# Substitutions in a minibinder against a Nostoc GIY-YIG nuclease family protein

A loop asparagine, ringed by the binder's hydrophobic side chains, is the most distinctive residue of this site on the target, a GIY-YIG nuclease family protein from Nostoc. All structures and binding outcomes here are computed predictions, with no experiment behind them.

Target sequence: MNVKTINPFELPSLPLDNYLQLPSYQAIYFVFSEDEIAYIGKTKNLTQRLKAHNRRKQFTKMGDKTRIAWLECSDTQLLGQIETALINYFKPRLNGTNNPDASKRINTILSSEVYELVKNLAGIERRSQSQTAAILIEEALEARNLLQKNSLTDKGKGTA

Starting binder, 93 residues: GRTLTITAPAGLSADETKKYLKDQVKKISSLLSDKGTKELKDIIDELFDDRDFRYEAEISDMTIEIHLDKNGNILDVDIDFEYDPEAAALNNQ

In silico complex, binder last:
């Protein structure tokens, strides 16, 4: 399965406040902050998971535009494989930490040319502009041998 | 409705905390419907099966606040915990 063909922004979704209306079946879910995929998880019961999520206070603090999208998957083994692949591809900022302050932000000003390139790449790869910029920075640091690990995301080709 | 609270002690392993919470569910099962008891056990199992949930270095305490209807069915569960790497470091001395 090629997770690069999944567009989470086109999946069925509901506002976080409507979580009781989520289906009760097994699924991969995506927590959105506007145009950012902030968290990806899996569950055997989506409604039950959101009723009792350990990160729900973090999600609520993201604001009233927070949404839950989901992808039904009845195969439990495949569920874990899909979740892992999606987390590795999208790099949501909340995955990998239970600390709400673990992620850090920087602000920068880009030339119009660089901004448009980042915006276009984000559209092709179906990521937010912020996520796209973060990936590009990590790739540049890796190219300079400043990271202890290889890139966390393969550069996608031919899926969007 | 009714609100019940379970607080897991600090310093337990992930497996010990899971067992503690499940034992607490057994103790309060008379206040829960059969569906609510199963649901709460499933919630605890899935919490500790979450790949990003880290226990030993980042979480000092955990409180589970359970909101019930009059029949003992679960309306909502609030999970709260403290992240305290300095407390974890002191416990490892």

That asparagine is target Asn54, and binder Leu47, Phe53, Ile79 and Phe81 start out against it. Nearby, the binder's acidic residues pair with target lysines and arginines.

## Variant 1: aspartate 49 to tryptophan, glutamate 56 to glutamine

Binder Asp49, in helix 2, forms a salt bridge with target Lys42, while binder Glu56, in helix 3, has no lasting contact. For this variant, predicted affinity rises relative to the starting design.

The pose shifts, Trp49 lies against target Lys42, Thr43, Lys44, Thr76 and Leu79, and Gln56 grazes target Asn98. Burying the indole plausibly outweighs the lost salt bridge, though this variant does not separate the substitutions. Both carry forward.

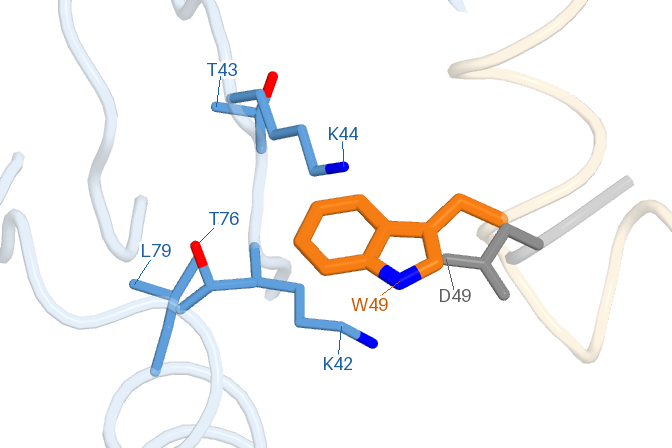
Aspartate 49 to tryptophan, with the old side chain gray, the new one orange, and target Lys42, Thr43, Lys44, Thr76 and Leu79 blue. Throughout, dashed lines are the polar contacts of just the one model drawn; the discussion ignores those that don't recur across predictions.

## Variant 2: glutamate 39 to glutamine, aspartate 42 to tyrosine

In binder helix 2, Glu39 rests on target Gln48 and pairs with target Lys51, and Asp42 just reaches that same glutamine. Modeled together, the substitutions appear to impair binding greatly.

Tyr42 settles against target Gln48, but the binder moves and target Lys51 loses both its salt bridge and its hydrogen bond to the backbone of binder Ile74. The added packing probably cannot repay those losses.

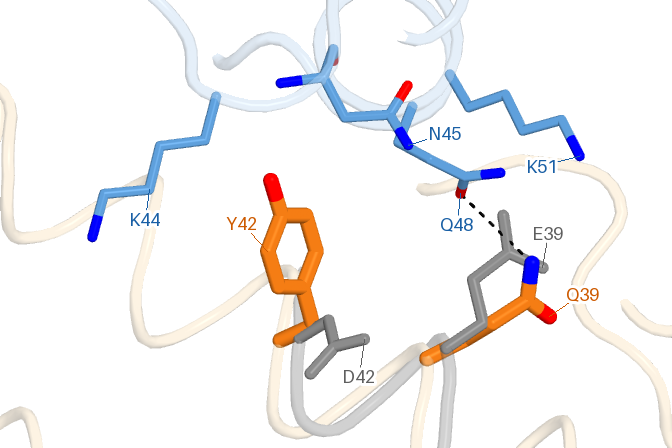
Glutamate 39 to glutamine and aspartate 42 to tyrosine, near target Gln48 and Lys51.

## Variant 3: aspartate 50 to lysine, aspartate 78 to isoleucine

Binder Asp50, in a loop, and Asp78, in strand 3, form salt bridges with target Arg49 and Arg56, respectively. Replacing them appears to impair predicted binding severely.

No reliable pose emerges. A likely cause is removing two counter-charges while adding a positive charge opposite a basic surface.

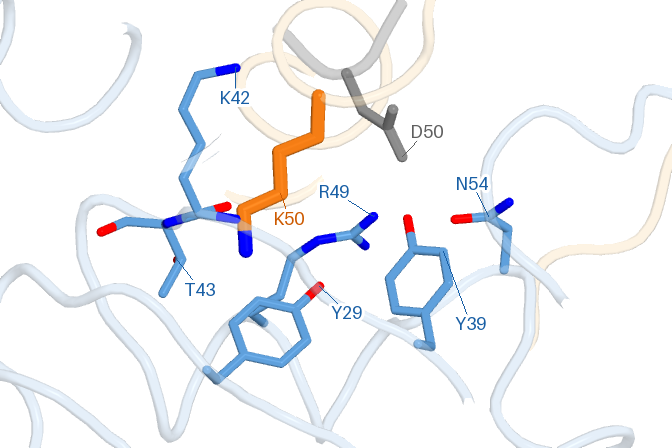
Aspartate 50 to lysine, laid onto the earlier design's pose, near target Tyr39, Lys42 and Arg49.

## Variant 4: glutamate 39 to glutamine

Binder Glu39, the partner of target Gln48 and Lys51, now changes alone. The complex is predicted to bind less tightly than the best design so far.

Gln39 only brushes target Gln48, and the pose shifts. Glutamine is about the size of glutamate, so the charge facing target Lys51 seems to be what matters.

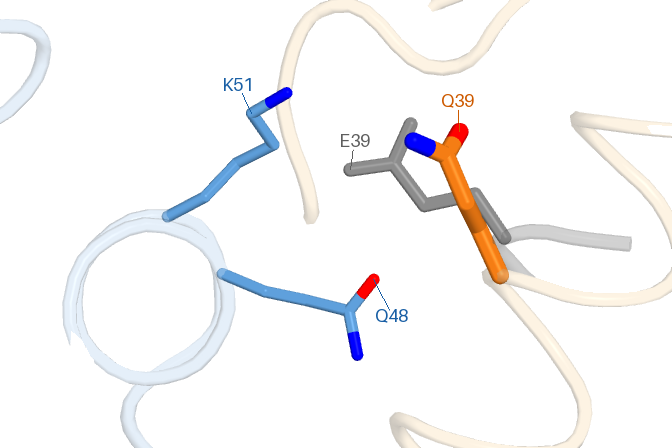
Glutamate 39 to glutamine, beside target Gln48 and Lys51.

## Variant 5: leucine 47 to tyrosine, isoleucine 79 to methionine

Binder Leu47, in helix 2, lightly contacts target Arg49, Ala52 and Asn54, and binder Ile79, in strand 3, rests on that asparagine. Built from the best design so far, this variant is predicted to be much the weaker binder.

It cannot be placed with confidence, so contacts offer no explanation. The tyrosine may crowd the space around target Asn54.

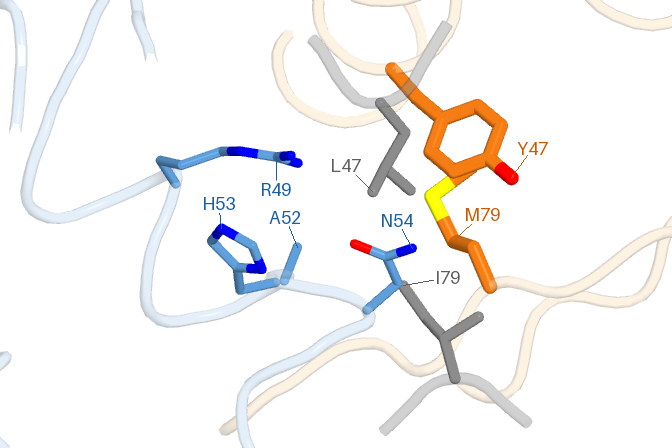
Leucine 47 to tyrosine and isoleucine 79 to methionine, near target Arg49, Ala52, His53 and Asn54.

## Variant 6: phenylalanine 53 to methionine

Binder Phe53, in helix 3, sits against target Asn54. With methionine there, predicted affinity falls below that of the best design so far.

Met53 keeps the contact, but the binder shifts and loses packing against target Asn98 and Arg56. A rigid ring may set the orientation better than a flexible chain.

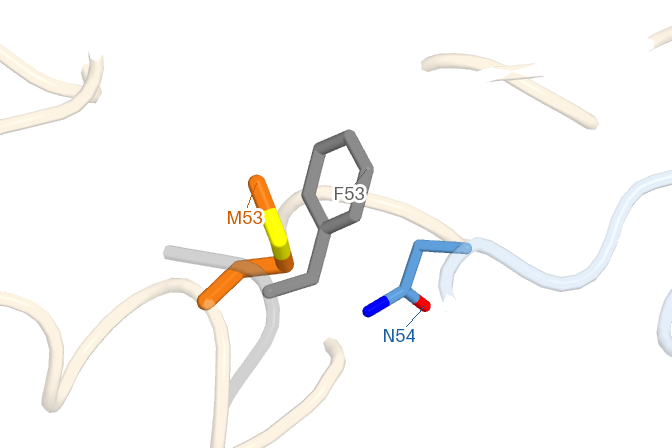
Phenylalanine 53 to methionine at target Asn54, with the old binder laid onto the new pose.

## Variant 7: glutamate 46 to aspartate

Binder Glu46, in helix 2, hydrogen-bonds to target Thr43 and the Lys44 backbone, and leans on target Thr43 and Arg49. What is modeled here is a shorter acid, and it appears to enhance binding.

Asp46 keeps all of these contacts except the one with target Arg49. Making the same hydrogen bonds with a less flexible side chain may cost less entropy. Asp46 carries forward.

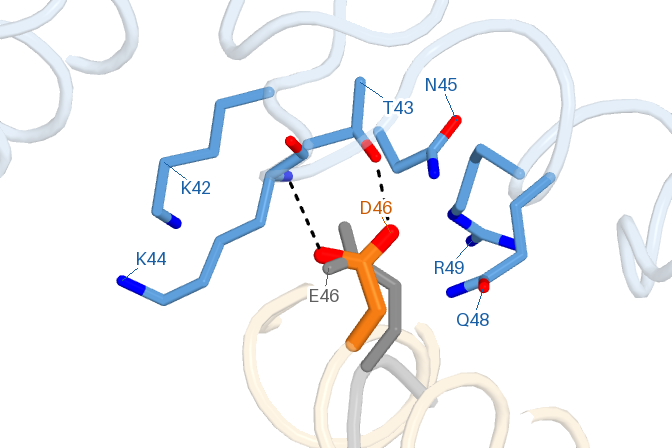
Glutamate 46 to aspartate, near target Thr43, Lys44 and Arg49.

## Variant 8: glutamate 39 to alanine, phenylalanine 53 to tyrosine

Binder Glu39 meets target Gln48 and Lys51, and binder Phe53 meets target Asn54. The double substitution appears to weaken predicted binding sharply.

There is no dependable pose to inspect. Alanine cannot form the salt bridge, which fits variant 4, but the tyrosine may also contribute.

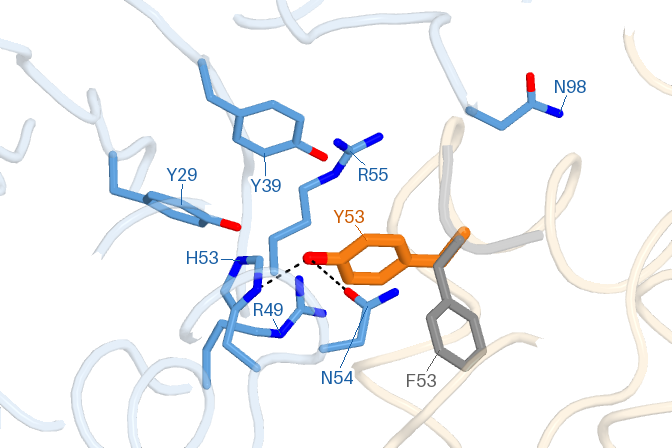
Phenylalanine 53 to tyrosine, near target Asn54, Arg55 and Asn98.

## Variant 9: aspartate 80 to asparagine

Binder Asp80, in strand 3, forms a salt bridge with target Lys57. The modeled complex with asparagine binds less tightly than the best design so far.

Asn80 still hydrogen-bonds to the lysine, but the pose shifts and binder helix 3 loses contacts with target Gly96, Asn98 and Asn99. A neutral amide seems an incomplete replacement for the charge.

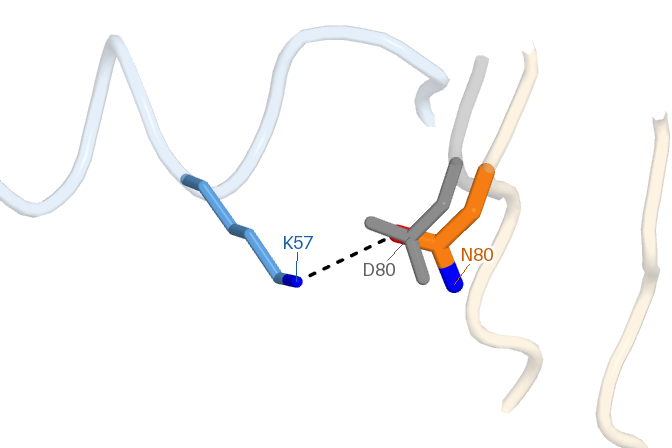
Aspartate 80 to asparagine, beside target Lys57.

## Variant 10: tryptophan 49 to aspartate, tyrosine 55 to arginine, phenylalanine 81 to valine

Binder Trp49 covers the patch around target Lys42 and Leu79. Binder Tyr55, in helix 3, hydrogen-bonds to target Asn99, and binder Phe81, in strand 3, grazes target Asn54. Made from the best design so far, this variant is the weaker binder in the prediction.

In a shifted pose, Asp49 regains its salt bridge but leaves the patch uncovered, Arg55 skims target Asn98, and Val81 has no stable contact. Losing the indole is a plausible cause, though it is not isolated here.

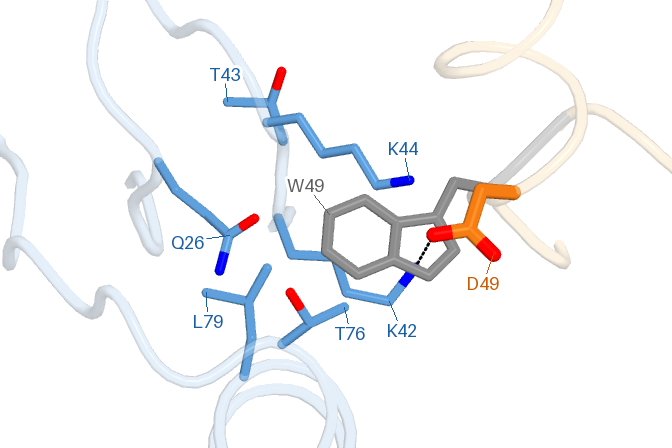
Tryptophan 49 to aspartate, near target Lys42, Thr76 and Leu79.

## Variant 11: arginine 51 to methionine, phenylalanine 53 to tyrosine, leucine 75 to phenylalanine

In binder helix 3, Arg51 brushes target Thr84, Ile87 and Ala160, and Phe53 rests on target Asn54. Binder Leu75, in strand 3, just reaches target Lys51. Predicted affinity falls steeply relative to the best design so far.

Met51 leans on target Ala160, Phe75 stays marginal, and Tyr53 has no steady partner. The binder moves, losing bonds to target Tyr39, Arg55 and Gly96. That disruption probably hurts, but no single substitution can be blamed.

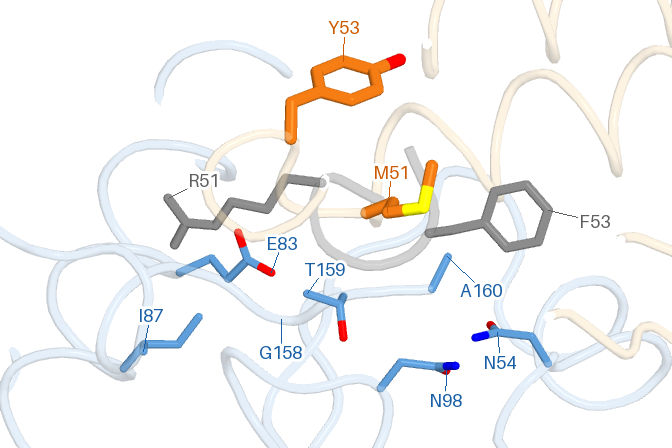
Arginine 51 to methionine and phenylalanine 53 to tyrosine, near target Asn54, Ile87 and Ala160.

## Variant 12: tryptophan 49 to glutamine

Binder Trp49 spans target Lys42, Thr43, Lys44, Thr76 and Leu79. Glutamine is modeled in its place, and it appears to impair binding greatly.

Gln49 retains only the backbone hydrogen bond to target Lys42. With no other contacts changing, this is good evidence that the indole's packing supports the interface.

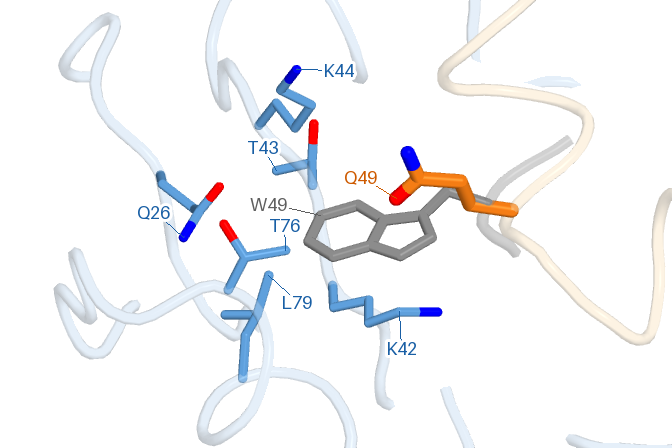
Tryptophan 49 to glutamine, near target Lys42, Thr43, Lys44, Thr76 and Leu79.

## Variant 13: aspartate 52 to asparagine

Binder Asp52, in helix 3, pairs with target Arg55 and hydrogen-bonds to the target's Gly96 backbone, while its own backbone bonds to target Asn98. Asparagine appears to impair predicted binding severely.

Asn52 keeps only the bond to target Gly96. The shape hardly changes, so the lost charge is the likely reason.

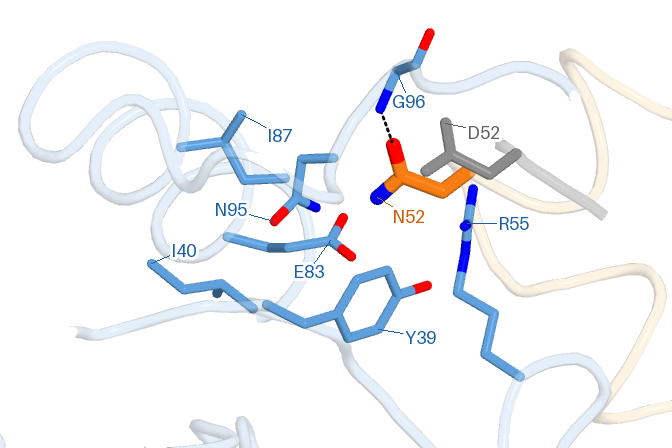
Aspartate 52 to asparagine, near target Arg55, Asn95 and Gly96.

## Variant 14: phenylalanine 53 to tyrosine

Binder Phe53, against target Asn54, gains a hydroxyl with no accompanying substitution. The complex is predicted to bind far less tightly than the best design so far.

Tyr53 holds no lasting contact, and its helix loses packing against target Asn98 and Asn99. The hydroxyl may lack room or be costly to bury, which would also fit variants 8 and 11.

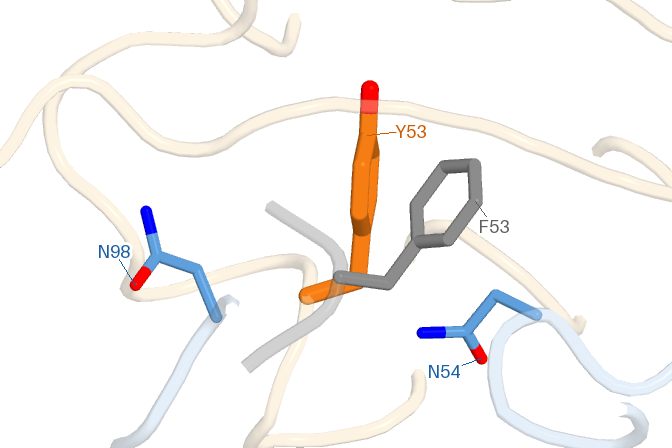
Phenylalanine 53 to tyrosine, beside target Asn54 and Asn98.

## Variant 15: lysine 27 to serine, tyrosine 55 to arginine, aspartate 61 to asparagine

Binder Lys27, in helix 1, and Asp61, in strand 2, have no regular target contact. Binder Tyr55 rests on and hydrogen-bonds to target Asn99. Built from the best design so far, this variant is predicted to be the stronger binder.

Binder Arg55 lies against target Gly96 and bonds to its backbone, and binder Gln56 does the same with target Asn99. A better grip on this loop may explain the gain, but the arginine is never tested alone and also appears in the weaker variant 10. All three substitutions carry forward.

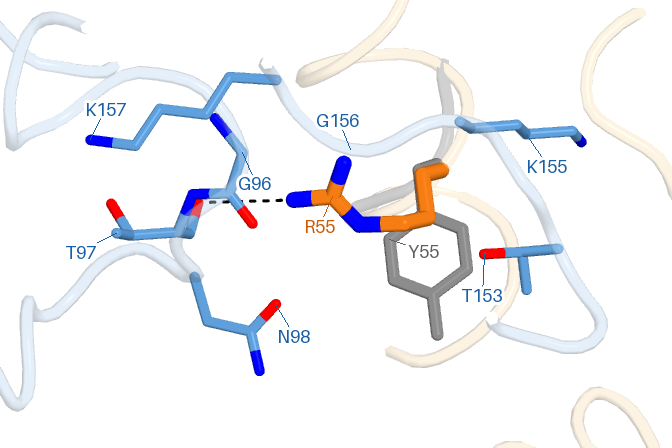
Tyrosine 55 to arginine, near target Gly96, Thr97 and Asn98.

## Variant 16: aspartate 46 to tryptophan

Binder Asp46 hydrogen-bonds to target Thr43 and the Lys44 backbone. For the tryptophan variant, predicted affinity drops far below that of the best design so far.

Trp46 contacts target Lys44, Asn45 and Gln48 and bonds to the last, but both original hydrogen bonds vanish, and binder Gln56 releases target Asn99. This spot seems to need a compact acceptor more than added surface.

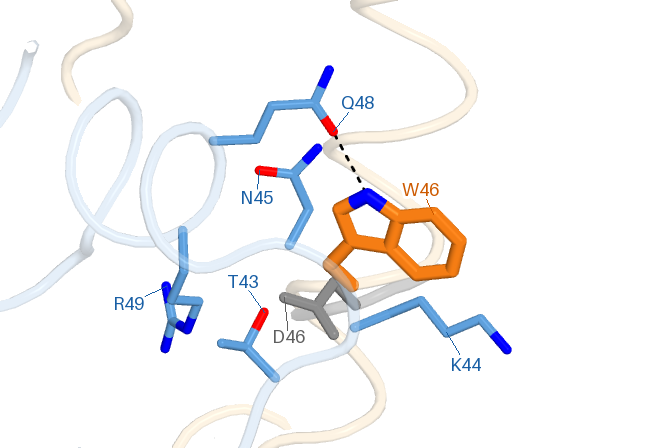
Aspartate 46 to tryptophan, near target Thr43, Lys44, Asn45 and Gln48.

## Variant 17: aspartate 42 to tyrosine, leucine 47 to asparagine, tryptophan 49 to histidine

Along binder helix 2, Asp42 grazes target Gln48, Leu47 skims target Arg49, Ala52 and Asn54, and Trp49 covers the patch around target Lys42 and Leu79. Modeled together, the three substitutions appear to impair binding greatly.

No trustworthy pose results. Shrinking the tryptophan is a reasonable suspect given variant 12, though the other two may contribute.

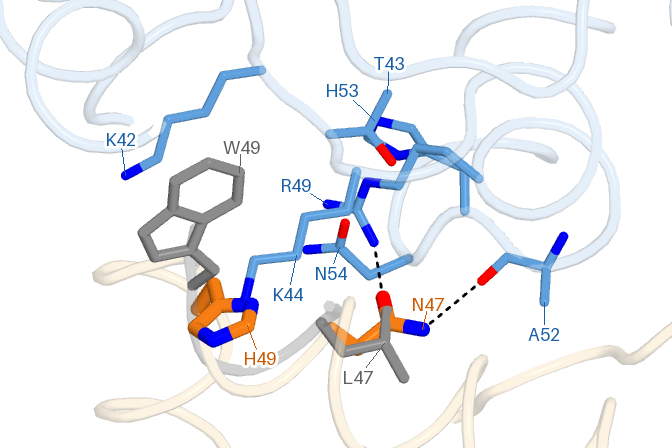
Tryptophan 49 to histidine and leucine 47 to asparagine, near target Lys42, Arg49, Ala52 and Asn54.

## The final design

Variant 15 is the best overall, with a confidently modeled interface and far better predicted binding than the start. It carries Ser27, Asp46, Trp49, Arg55, Gln56 and Asn61.

Final sequence: GRTLTITAPAGLSADETKKYLKDQVKSISSLLSDKGTKELKDIIDDLFWDRDFRRQAEISNMTIEIHLDKNGNILDVDIDFEYDPEAAALNNQ

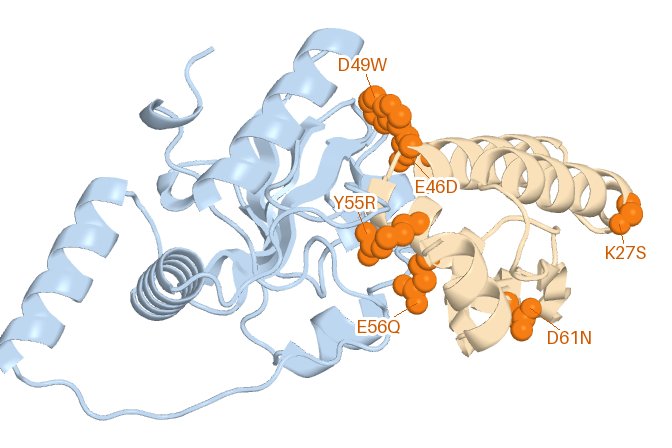
The whole final complex, with the target pale blue, the binder pale orange, and side chains that differ from the start as orange spheres.

## What this target wants from a binder

The predictions favor a large aromatic at binder position 49, where tryptophan covers target Lys42, Thr43, Lys44, Thr76 and Leu79. They favor a short acid at 46, facing target Thr43 and the Lys44 backbone, and phenylalanine at 53, against target Asn54.

They also favor acids at binder positions 39, 52 and 80, opposite target Lys51, Arg55 and Lys57, respectively. Binder Asp50 and Asp78 look worth keeping, as do Leu47 and Ile79, although none is changed alone. Binder Arg55 and Gln56 appear to suit the target backbone at Gly96 and Asn99, with the same caveat.

The predictions argue against neutralizing the paired acids, even with similarly shaped amides, and against a smaller side chain at binder position 49, bulk at 46, or tyrosine or methionine at 53.